A tryptophan on a loop of the gliding motility lipoprotein GldH, from Bacteroidota, marks the site addressed by this 88-residue minibinder. The site also includes aromatic side chains on strands and charged ones on loops. All structures and outcomes here are computed, and none comes from a binding experiment.

Target sequence: MRTLLLAFFLVPLLSYSQNASTNSLSANYEKLTTEWQQMHDQNGILIYVKKSDCNRPQDGIFQEMILLKIINTTQYDLTISWDLLLWYNAELWTRLPVRPENNHQIVLMGGELLEGSCDNKSGYYSALMFFSRFLNYDDKPEMTKFELININISRYEK

Starting binder: MEEKIYRIRMGEGAKISKDRVEYGIEKVARLSPGFKEFAKKLEVEQKGDSVELRADNVIIIFEDVEATFLLPALYLAFQIYKEVKAEQ

Backbone model:
Amino acid sequence: MRTLLLAFFLVPLLSYSQNASTNSLSANYEKLTTEWQQMHDQNGILIYVKKSDCNRPQDGIFQEMILLKIINTTQYDLTISWDLLLWYNAELWTRLPVRPENNHQIVLMGGELLEGSCDNKSGYYSALMFFSRFLNYDDKPEMTKFELININISRYEK
Amino acid sequence: MEEKIYRIRMGEGAKISKDRVEYGIEKVARLSPGFKEFAKKLEVEQKGDSVELRADNVIIIFEDVEATFLLPALYLAFQIYKEVKAEQ
Repeated sequence: MRTLLLAFFLVPLLSYSQNASTNSLSANYEKLTTEWQQMHDQNGILIYVKKSDCNRPQDGIFQEMILLKIINTTQYDLTISWDLLLWYNAELWTRLPVRPENNHQIVLMGGELLEGSCDNKSGYYSALMFFSRFLNYDDKPEMTKFELININISRYEK
Repeated sequence: MEEKIYRIRMGEGAKISKDRVEYGIEKVARLSPGFKEFAKKLEVEQKGDSVELRADNVIIIFEDVEATFLLPALYLAFQIYKEVKAEQ
């Protein structure tokens, strides 16, 4: 058997990806792009991530944000919750132990999606969007990592 | 000197407290050396559901600022302060 299986030395990548926690999402900033990328799949809930410029020039606000898109591919009405952890300049911003202010929750009917946007069209403003960096300043905090931890999926009952 | 009042709104949801704002000020001062000098001038006061930040004659009111957006709100307050001082 020649070194032909060396061509699949995606194995280190596969090993790390397959060993990622099933109820958490970890994202280093340098891996993020301006296009939606699927970064998590948990029991039929898909989470997509992108960077976006969210500017309000009339207020002097020029910011890059992280946007989430969350898709419920199941037939069930679900509540999805998580805790958000944020790192800026390689330092953890989020206070530990995790507080209610770090917890986010959405409700997704079966087959529904919610897409974060700069305009807060979903009504889940802070759950689907969070700060990355300023676009117009020097000497600024810059996101280096974020995590969604304790991703919990349960049946939604009215 | 006339007081200059600005209002910042970032997010919709749980209101932020004075104690959380003060913790955030300390964290931003570590992330941004320029902010550290601004932080020394700040007086923070809870005003009902709002948090008021005062530095000299500049008053910045955090209305509807969620904890998720505290960092950018604090930095925006810093930039507003600098712009006001540059004009005086």

Each design places substitutions in the template, the best binder up to that point.

## Design 1

Arg20Val with Leu76His raises predicted affinity, and both are carried forward. Arg20, in the binder's first helix, forms a salt bridge with target Glu101 but lies near target Arg95. Valine rests against Glu101, while binder Asp19 gains a salt bridge to Arg95, so relief of charge repulsion may contribute. In the third helix, His76 trades leucine's contact with target Ile61 for a faint one with Asp59.

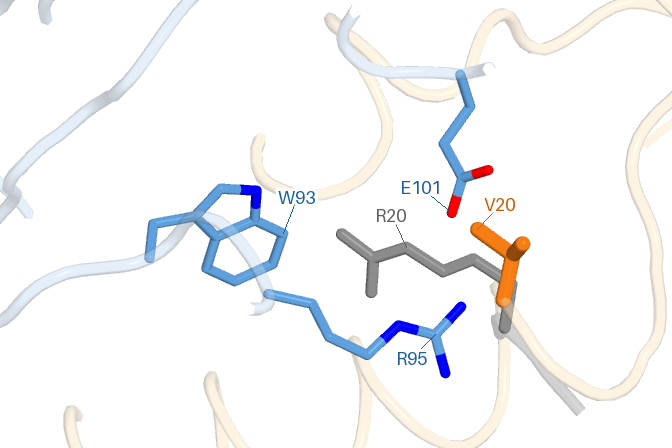
Arg20Val, with the old side chain gray, the new one orange, and target Trp93, Arg95 and Glu101 blue. These views use one predicted model apiece and draw its polar contacts as dashes; the text counts only contacts that most of the models share.

## Design 2

With Glu12Gln, Leu71Val, Tyr75Leu and Gln79Phe, the modelled grip is far looser than before. Binder Leu71, in the third helix, sits among target Tyr88, Trp93, Phe131, Phe134 and Pro141, and valine no longer reaches Phe134. The other positions keep most of their contacts, so underfilling this hydrophobic pocket is a plausible cause.

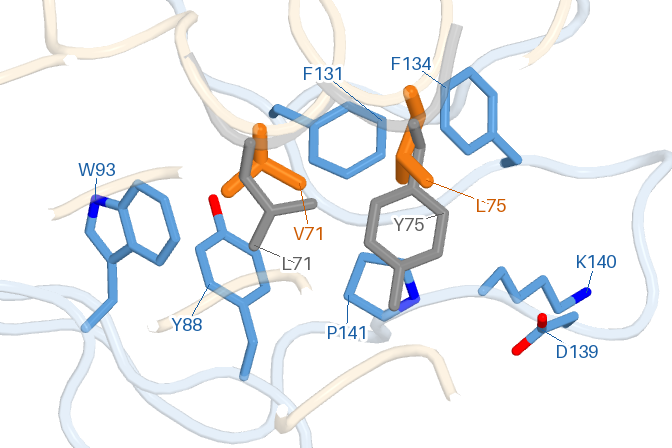
Leu71Val and Tyr75Leu with target Tyr88, Trp93, Phe131, Phe134 and Pro141.

## Design 3

Compared with the template, Glu12Lys, Phe69Asn and Tyr75Phe give a roughly flat computed outcome. Two binder loop positions weaken their contacts: Lys12 loses the hydrogen bond to target Asn120, and Asn69 only skims the patch around target Met65 and Tyr125. Phe75 keeps tyrosine's partners. The contacts do not explain why these losses cost so little, and the template stays.

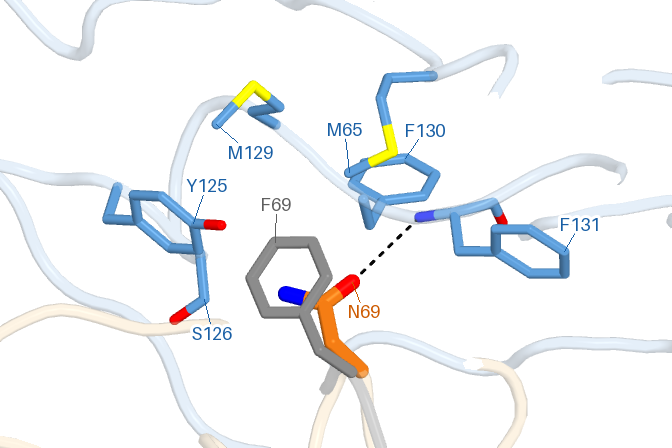
Phe69Asn with target Met65, Tyr125, Ser126, Met129 and Phe130.

## Design 4

Following Met10Leu, Tyr23Asp, Pro72Gly and Tyr75Phe, the binder is predicted to bind far less tightly. Pro72, in its third helix, lies against target Phe131 and Phe134, which glycine scarcely reaches. In the first helix, Asp23 loses tyrosine's hydrogen bond to the target Trp93 backbone, and Lys27 moves its bond there from target Leu92. Either region could account for the decline.

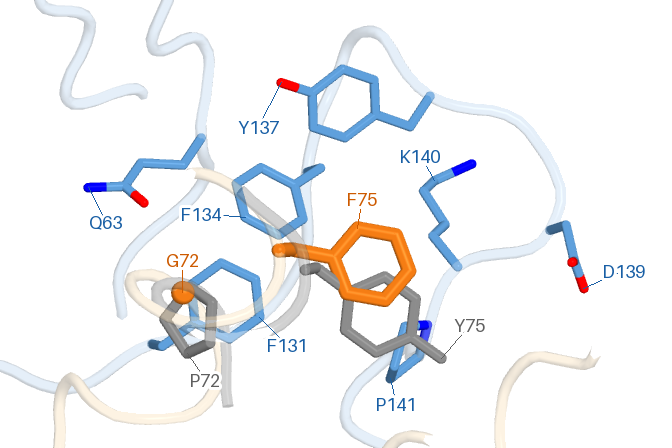
Tyr75Phe and Pro72Gly with target Phe131, Phe134, Tyr137 and Pro141.

## Design 5

With Tyr23Trp, Lys27Asp and Leu70Glu present, the binder's hold is expected to loosen. Its hydrogen bonds to the backbone of target Leu92 and Trp93 disappear, and Glu70 largely gives up leucine's contact with that tryptophan. Asp27 pairs with target Arg95, but binder Asp19 loses the same partner, so the new salt bridge probably adds little.

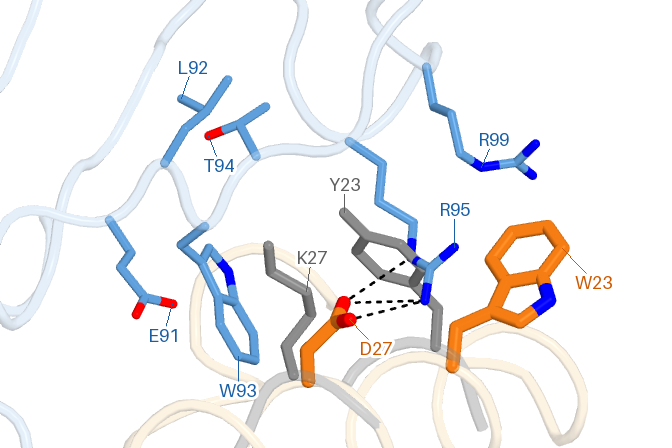
Lys27Asp and Tyr23Trp with target Leu92, Trp93, Arg95 and Arg99.

## Design 6

The mutant carrying Lys27Arg, Leu31Ile, Leu71Phe and Pro72Leu is predicted to bind much less avidly than the template. Arg27 preserves lysine's contacts, whereas Ile31 loses leucine's close fit to target Tyr88 and Asn89. Phe71 and Leu72 both add bulk beside target Phe131, and the binder shifts on the target, which suggests crowding.

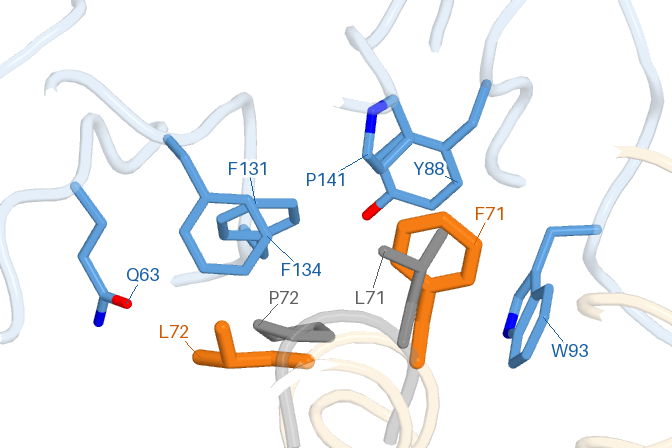
Leu71Phe and Pro72Leu with target Gln63, Tyr88, Trp93, Phe131 and Phe134.

## Design 7

Together, Val28Leu, Ser32Asn, Glu45Val and Phe69Asn raise predicted affinity, and all enter the template. In the first helix, Leu28 keeps valine's contact with target Trp93, and binder Leu31 joins it. Loop residue Asn32 hydrogen-bonds to the target Asp139 backbone. These gains may explain the result, since Val45 has no steady target contact and Asn69 again makes only light ones.

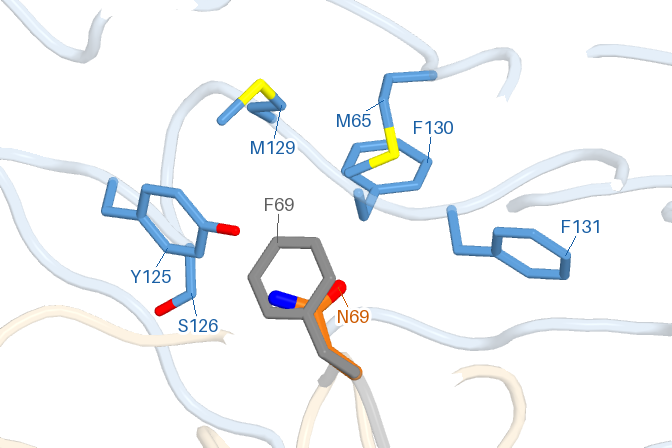
Phe69Asn with target Met65, Tyr125, Phe130 and Phe131.

## Design 8

With Met10Leu, Asn32Gln, Glu66Leu and Tyr75Leu, the modelled grip is about as tight as before, and the template stays. Gln32 retains the bond to the target Asp139 backbone. Leu66 loses a hydrogen bond to target Ser126, and Leu75 loses one to Asp139 while still meeting target Phe134, Lys140 and Pro141. A new salt bridge from binder Arg30 to target Glu91 may offset the losses.

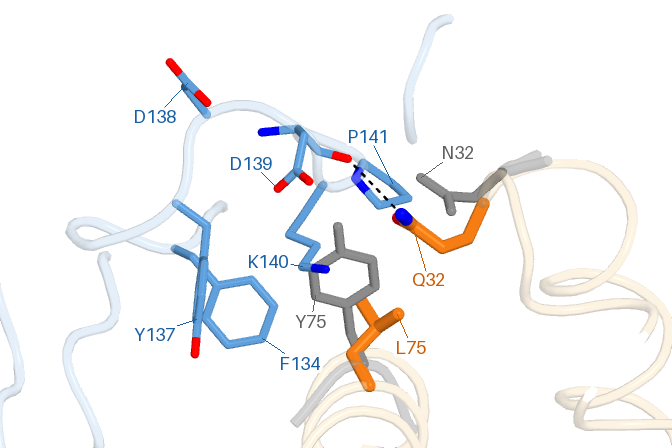
Tyr75Leu and Asn32Gln with target Phe134, Tyr137, Asp139 and Lys140.

## Design 9

Against the template, Met10Leu with Ser17Glu is computed to be essentially neutral for binding, and neither is kept. Both lie in binder loops. Leucine, similar to methionine in size and hydrophobicity, maintains contact with target Ile61, and its backbone gains a hydrogen bond to target Tyr125. Position 17 has no lasting target contact either way.

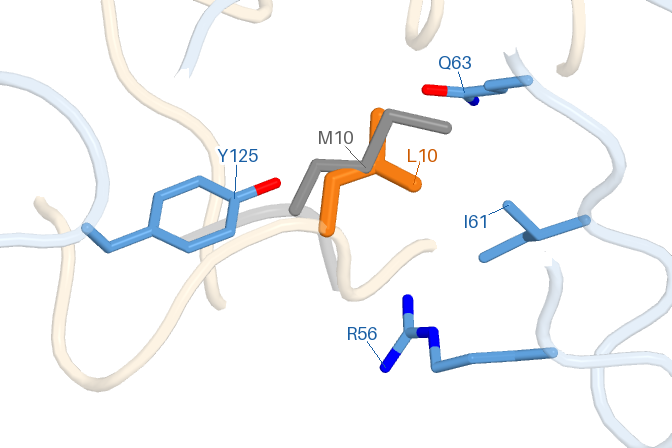
Met10Leu with target Arg56, Ile61, Gln63 and Tyr125.

## Design 10

After Ala67His, Leu70Met and Gln79Lys, the binder is expected to bind about as tightly as the template, which is retained. His67 still meets target Glu101 and Lys79 still meets target Tyr137, while Met70 only grazes target Trp93. These positions appear to allow some variation.

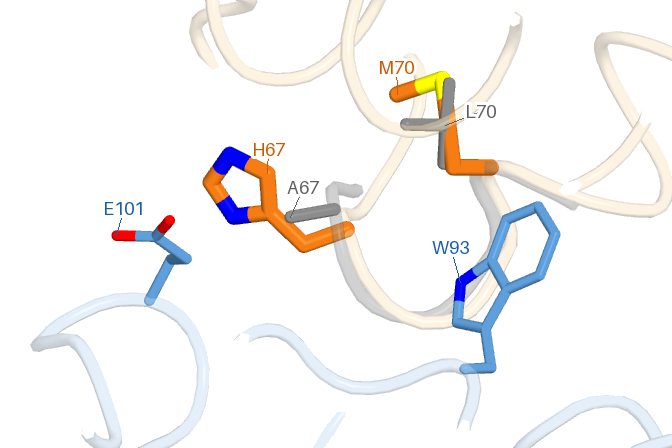
Ala67His and Leu70Met with target Trp93 and Glu101.

## Design 11

When Leu28Arg and Gln79Glu are present, the predicted hold loosens. Arg28 makes little contact with target Trp93, binder Leu31 also leaves that residue, and binder Asn32 loses its bond to target Asp139. Glu79 remains against target Tyr137. A charged side chain at position 28 probably covers the tryptophan less well than valine or leucine.

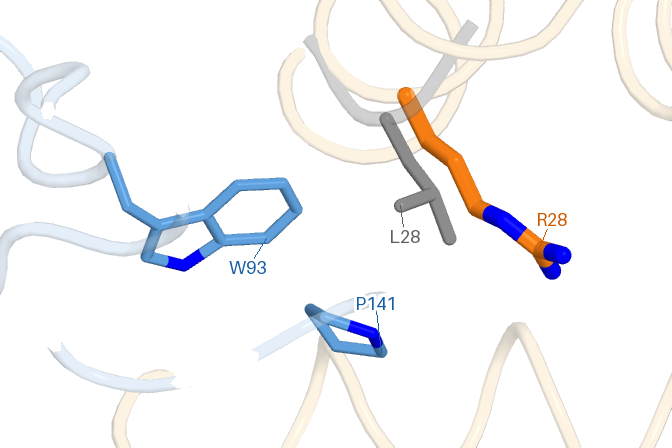
Leu28Arg with target Trp93 and Pro141.

## Design 12

The Met10Val, Lys27Glu and Tyr75Trp mutant is modelled as binding far less avidly than the template. Val10 loses target Ile61. Glu27 gives up the bond to the target Leu92 backbone and, like aspartate earlier, takes target Arg95 from binder Asp19. The bulkier Trp75 keeps tyrosine's neighbours but not its bond to target Asp139. These effects cannot be separated.

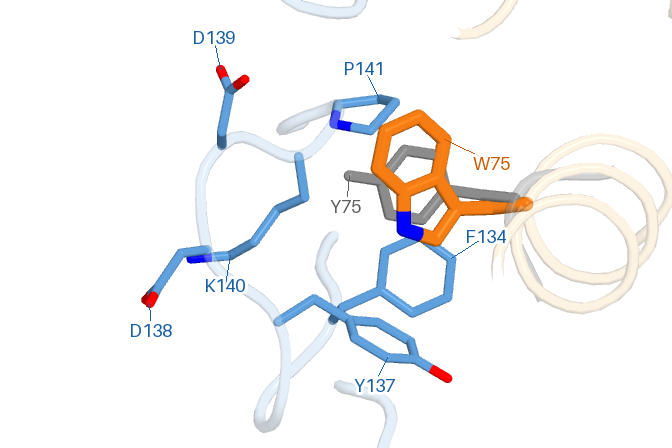
Tyr75Trp with target Phe134, Tyr137, Asp139, Lys140 and Pro141.

## Design 13

Combining Ile5Arg, Pro72Ala and Tyr75Phe raises computed affinity, and this design becomes the template. Ala72 keeps proline's contacts with target Phe131 and Phe134 and may suit the helix well. Phe75 retains tyrosine's packing without its hydrogen bond, and Arg5, on a strand, has no steady target partner. Elsewhere, binder Met10, Thr68 and Asn69 gain interactions with target Gln63, Leu84 and Tyr125, respectively, suggesting a closer overall fit.

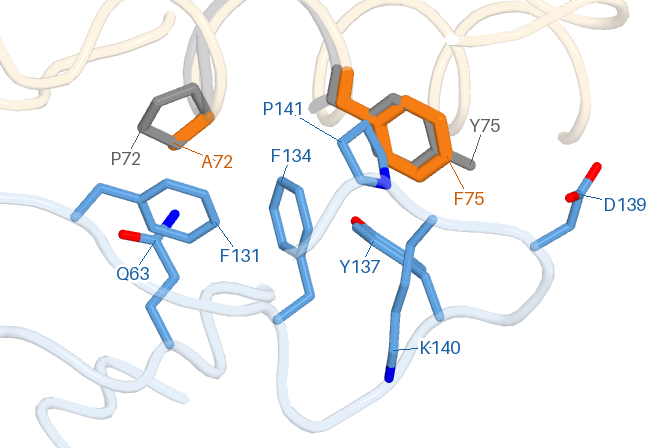
Tyr75Phe and Pro72Ala with target Phe131, Phe134, Tyr137 and Pro141.

## Design 14

The Arg9Gln and Ala72Asp variant has a far looser predicted grip. Gln9, on the binder's first strand, loses a backbone hydrogen bond to target Arg56. Asp72 bonds to target Gln63 but loses Phe134 and places a charge against Phe131. Stripping water from that carboxylate probably costs more than the new bond returns.

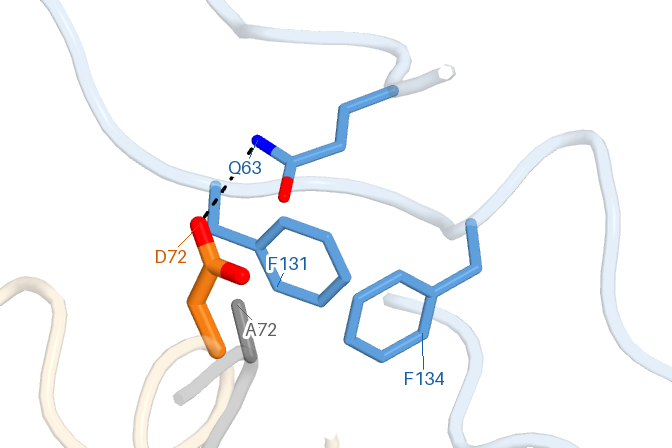
Ala72Asp with target Gln63, Phe131 and Phe134.

## Design 15

Relative to the template, Met10Val, Ala67His, Leu71Ile and Gln79Phe are computed to be strongly negative for binding. Val10 loses methionine's close contact with target Ile61 and Gln63, and contacts rearrange around binder Thr68. The other substituted positions keep their partners. Isoleucine's branching may fit the aromatic pocket poorly, but the contacts do not fully explain so large a drop.

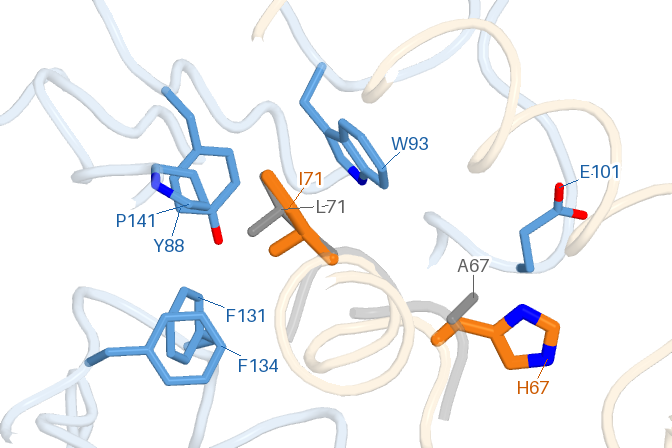
Leu71Ile and Ala67His with target Tyr88, Trp93, Glu101 and Phe131.

## Design 16

Following Met10Arg and Leu74Phe, predicted binding is far weaker. Arg10 stays against target Ile61 and hydrogen-bonds to Gln63, and Phe74, in the third helix, meets target Trp93 more fully than leucine does. However, binder Asn69 and His76 lose hydrogen bonds to the target's Phe131 backbone and Tyr137, respectively. The larger side chains may disturb the surrounding fit.

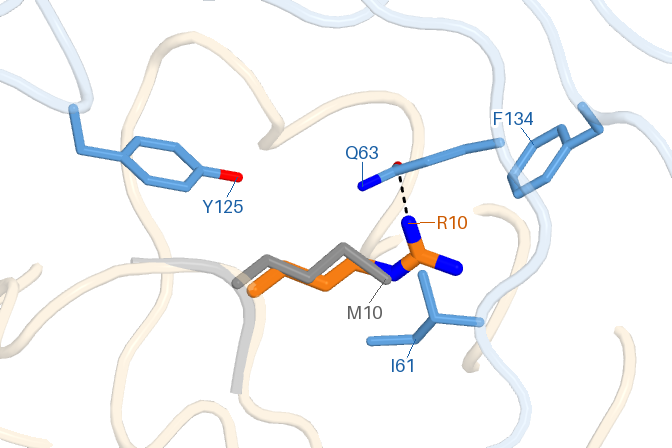
Met10Arg with target Ile61, Gln63, Tyr125 and Phe134.

## The resulting binder

Design 13 is the best overall and is predicted to bind far better than the start. It carries Ile5Arg, Arg20Val, Val28Leu, Ser32Asn, Glu45Val, Phe69Asn, Pro72Ala, Tyr75Phe and Leu76His, and its interface is modelled with confidence.

Final binder: MEEKRYRIRMGEGAKISKDVVEYGIEKLARLNPGFKEFAKKLEVVQKGDSVELRADNVIIIFEDVEATNLLAALFHAFQIYKEVKAEQ

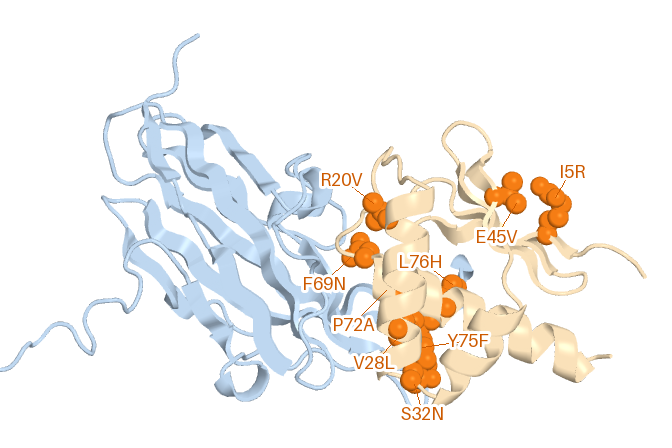
The final complex, with the target pale blue, the binder pale orange, and side chains that differ from the start as orange spheres.

Because substitutions always come in groups, preferences at single positions are inferences. The predictions favor a closely sized hydrophobic face on the binder's third helix: leucine at 71 in the target's aromatic pocket, alanine or proline at 72 against target Phe131 and Phe134, and phenylalanine at 75, where tyrosine and leucine also seem tolerated.

Around target Trp93, they favor leucines at binder positions 28 and 31, with Tyr23 and Lys27 lining the same target loop. An uncharged residue at binder position 20 suits the pairing of binder Asp19 with target Arg95. In the binder's loops, they favor Asn32 for the target Asp139 backbone, and methionine or leucine at 10 against target Ile61.

The changes to avoid, seen only in designs with weaker predicted binding, include valine, isoleucine or phenylalanine at 71; glycine, leucine or aspartate at 72; tryptophan at 75; an acid at 27; arginine at 28; and valine or arginine at 10.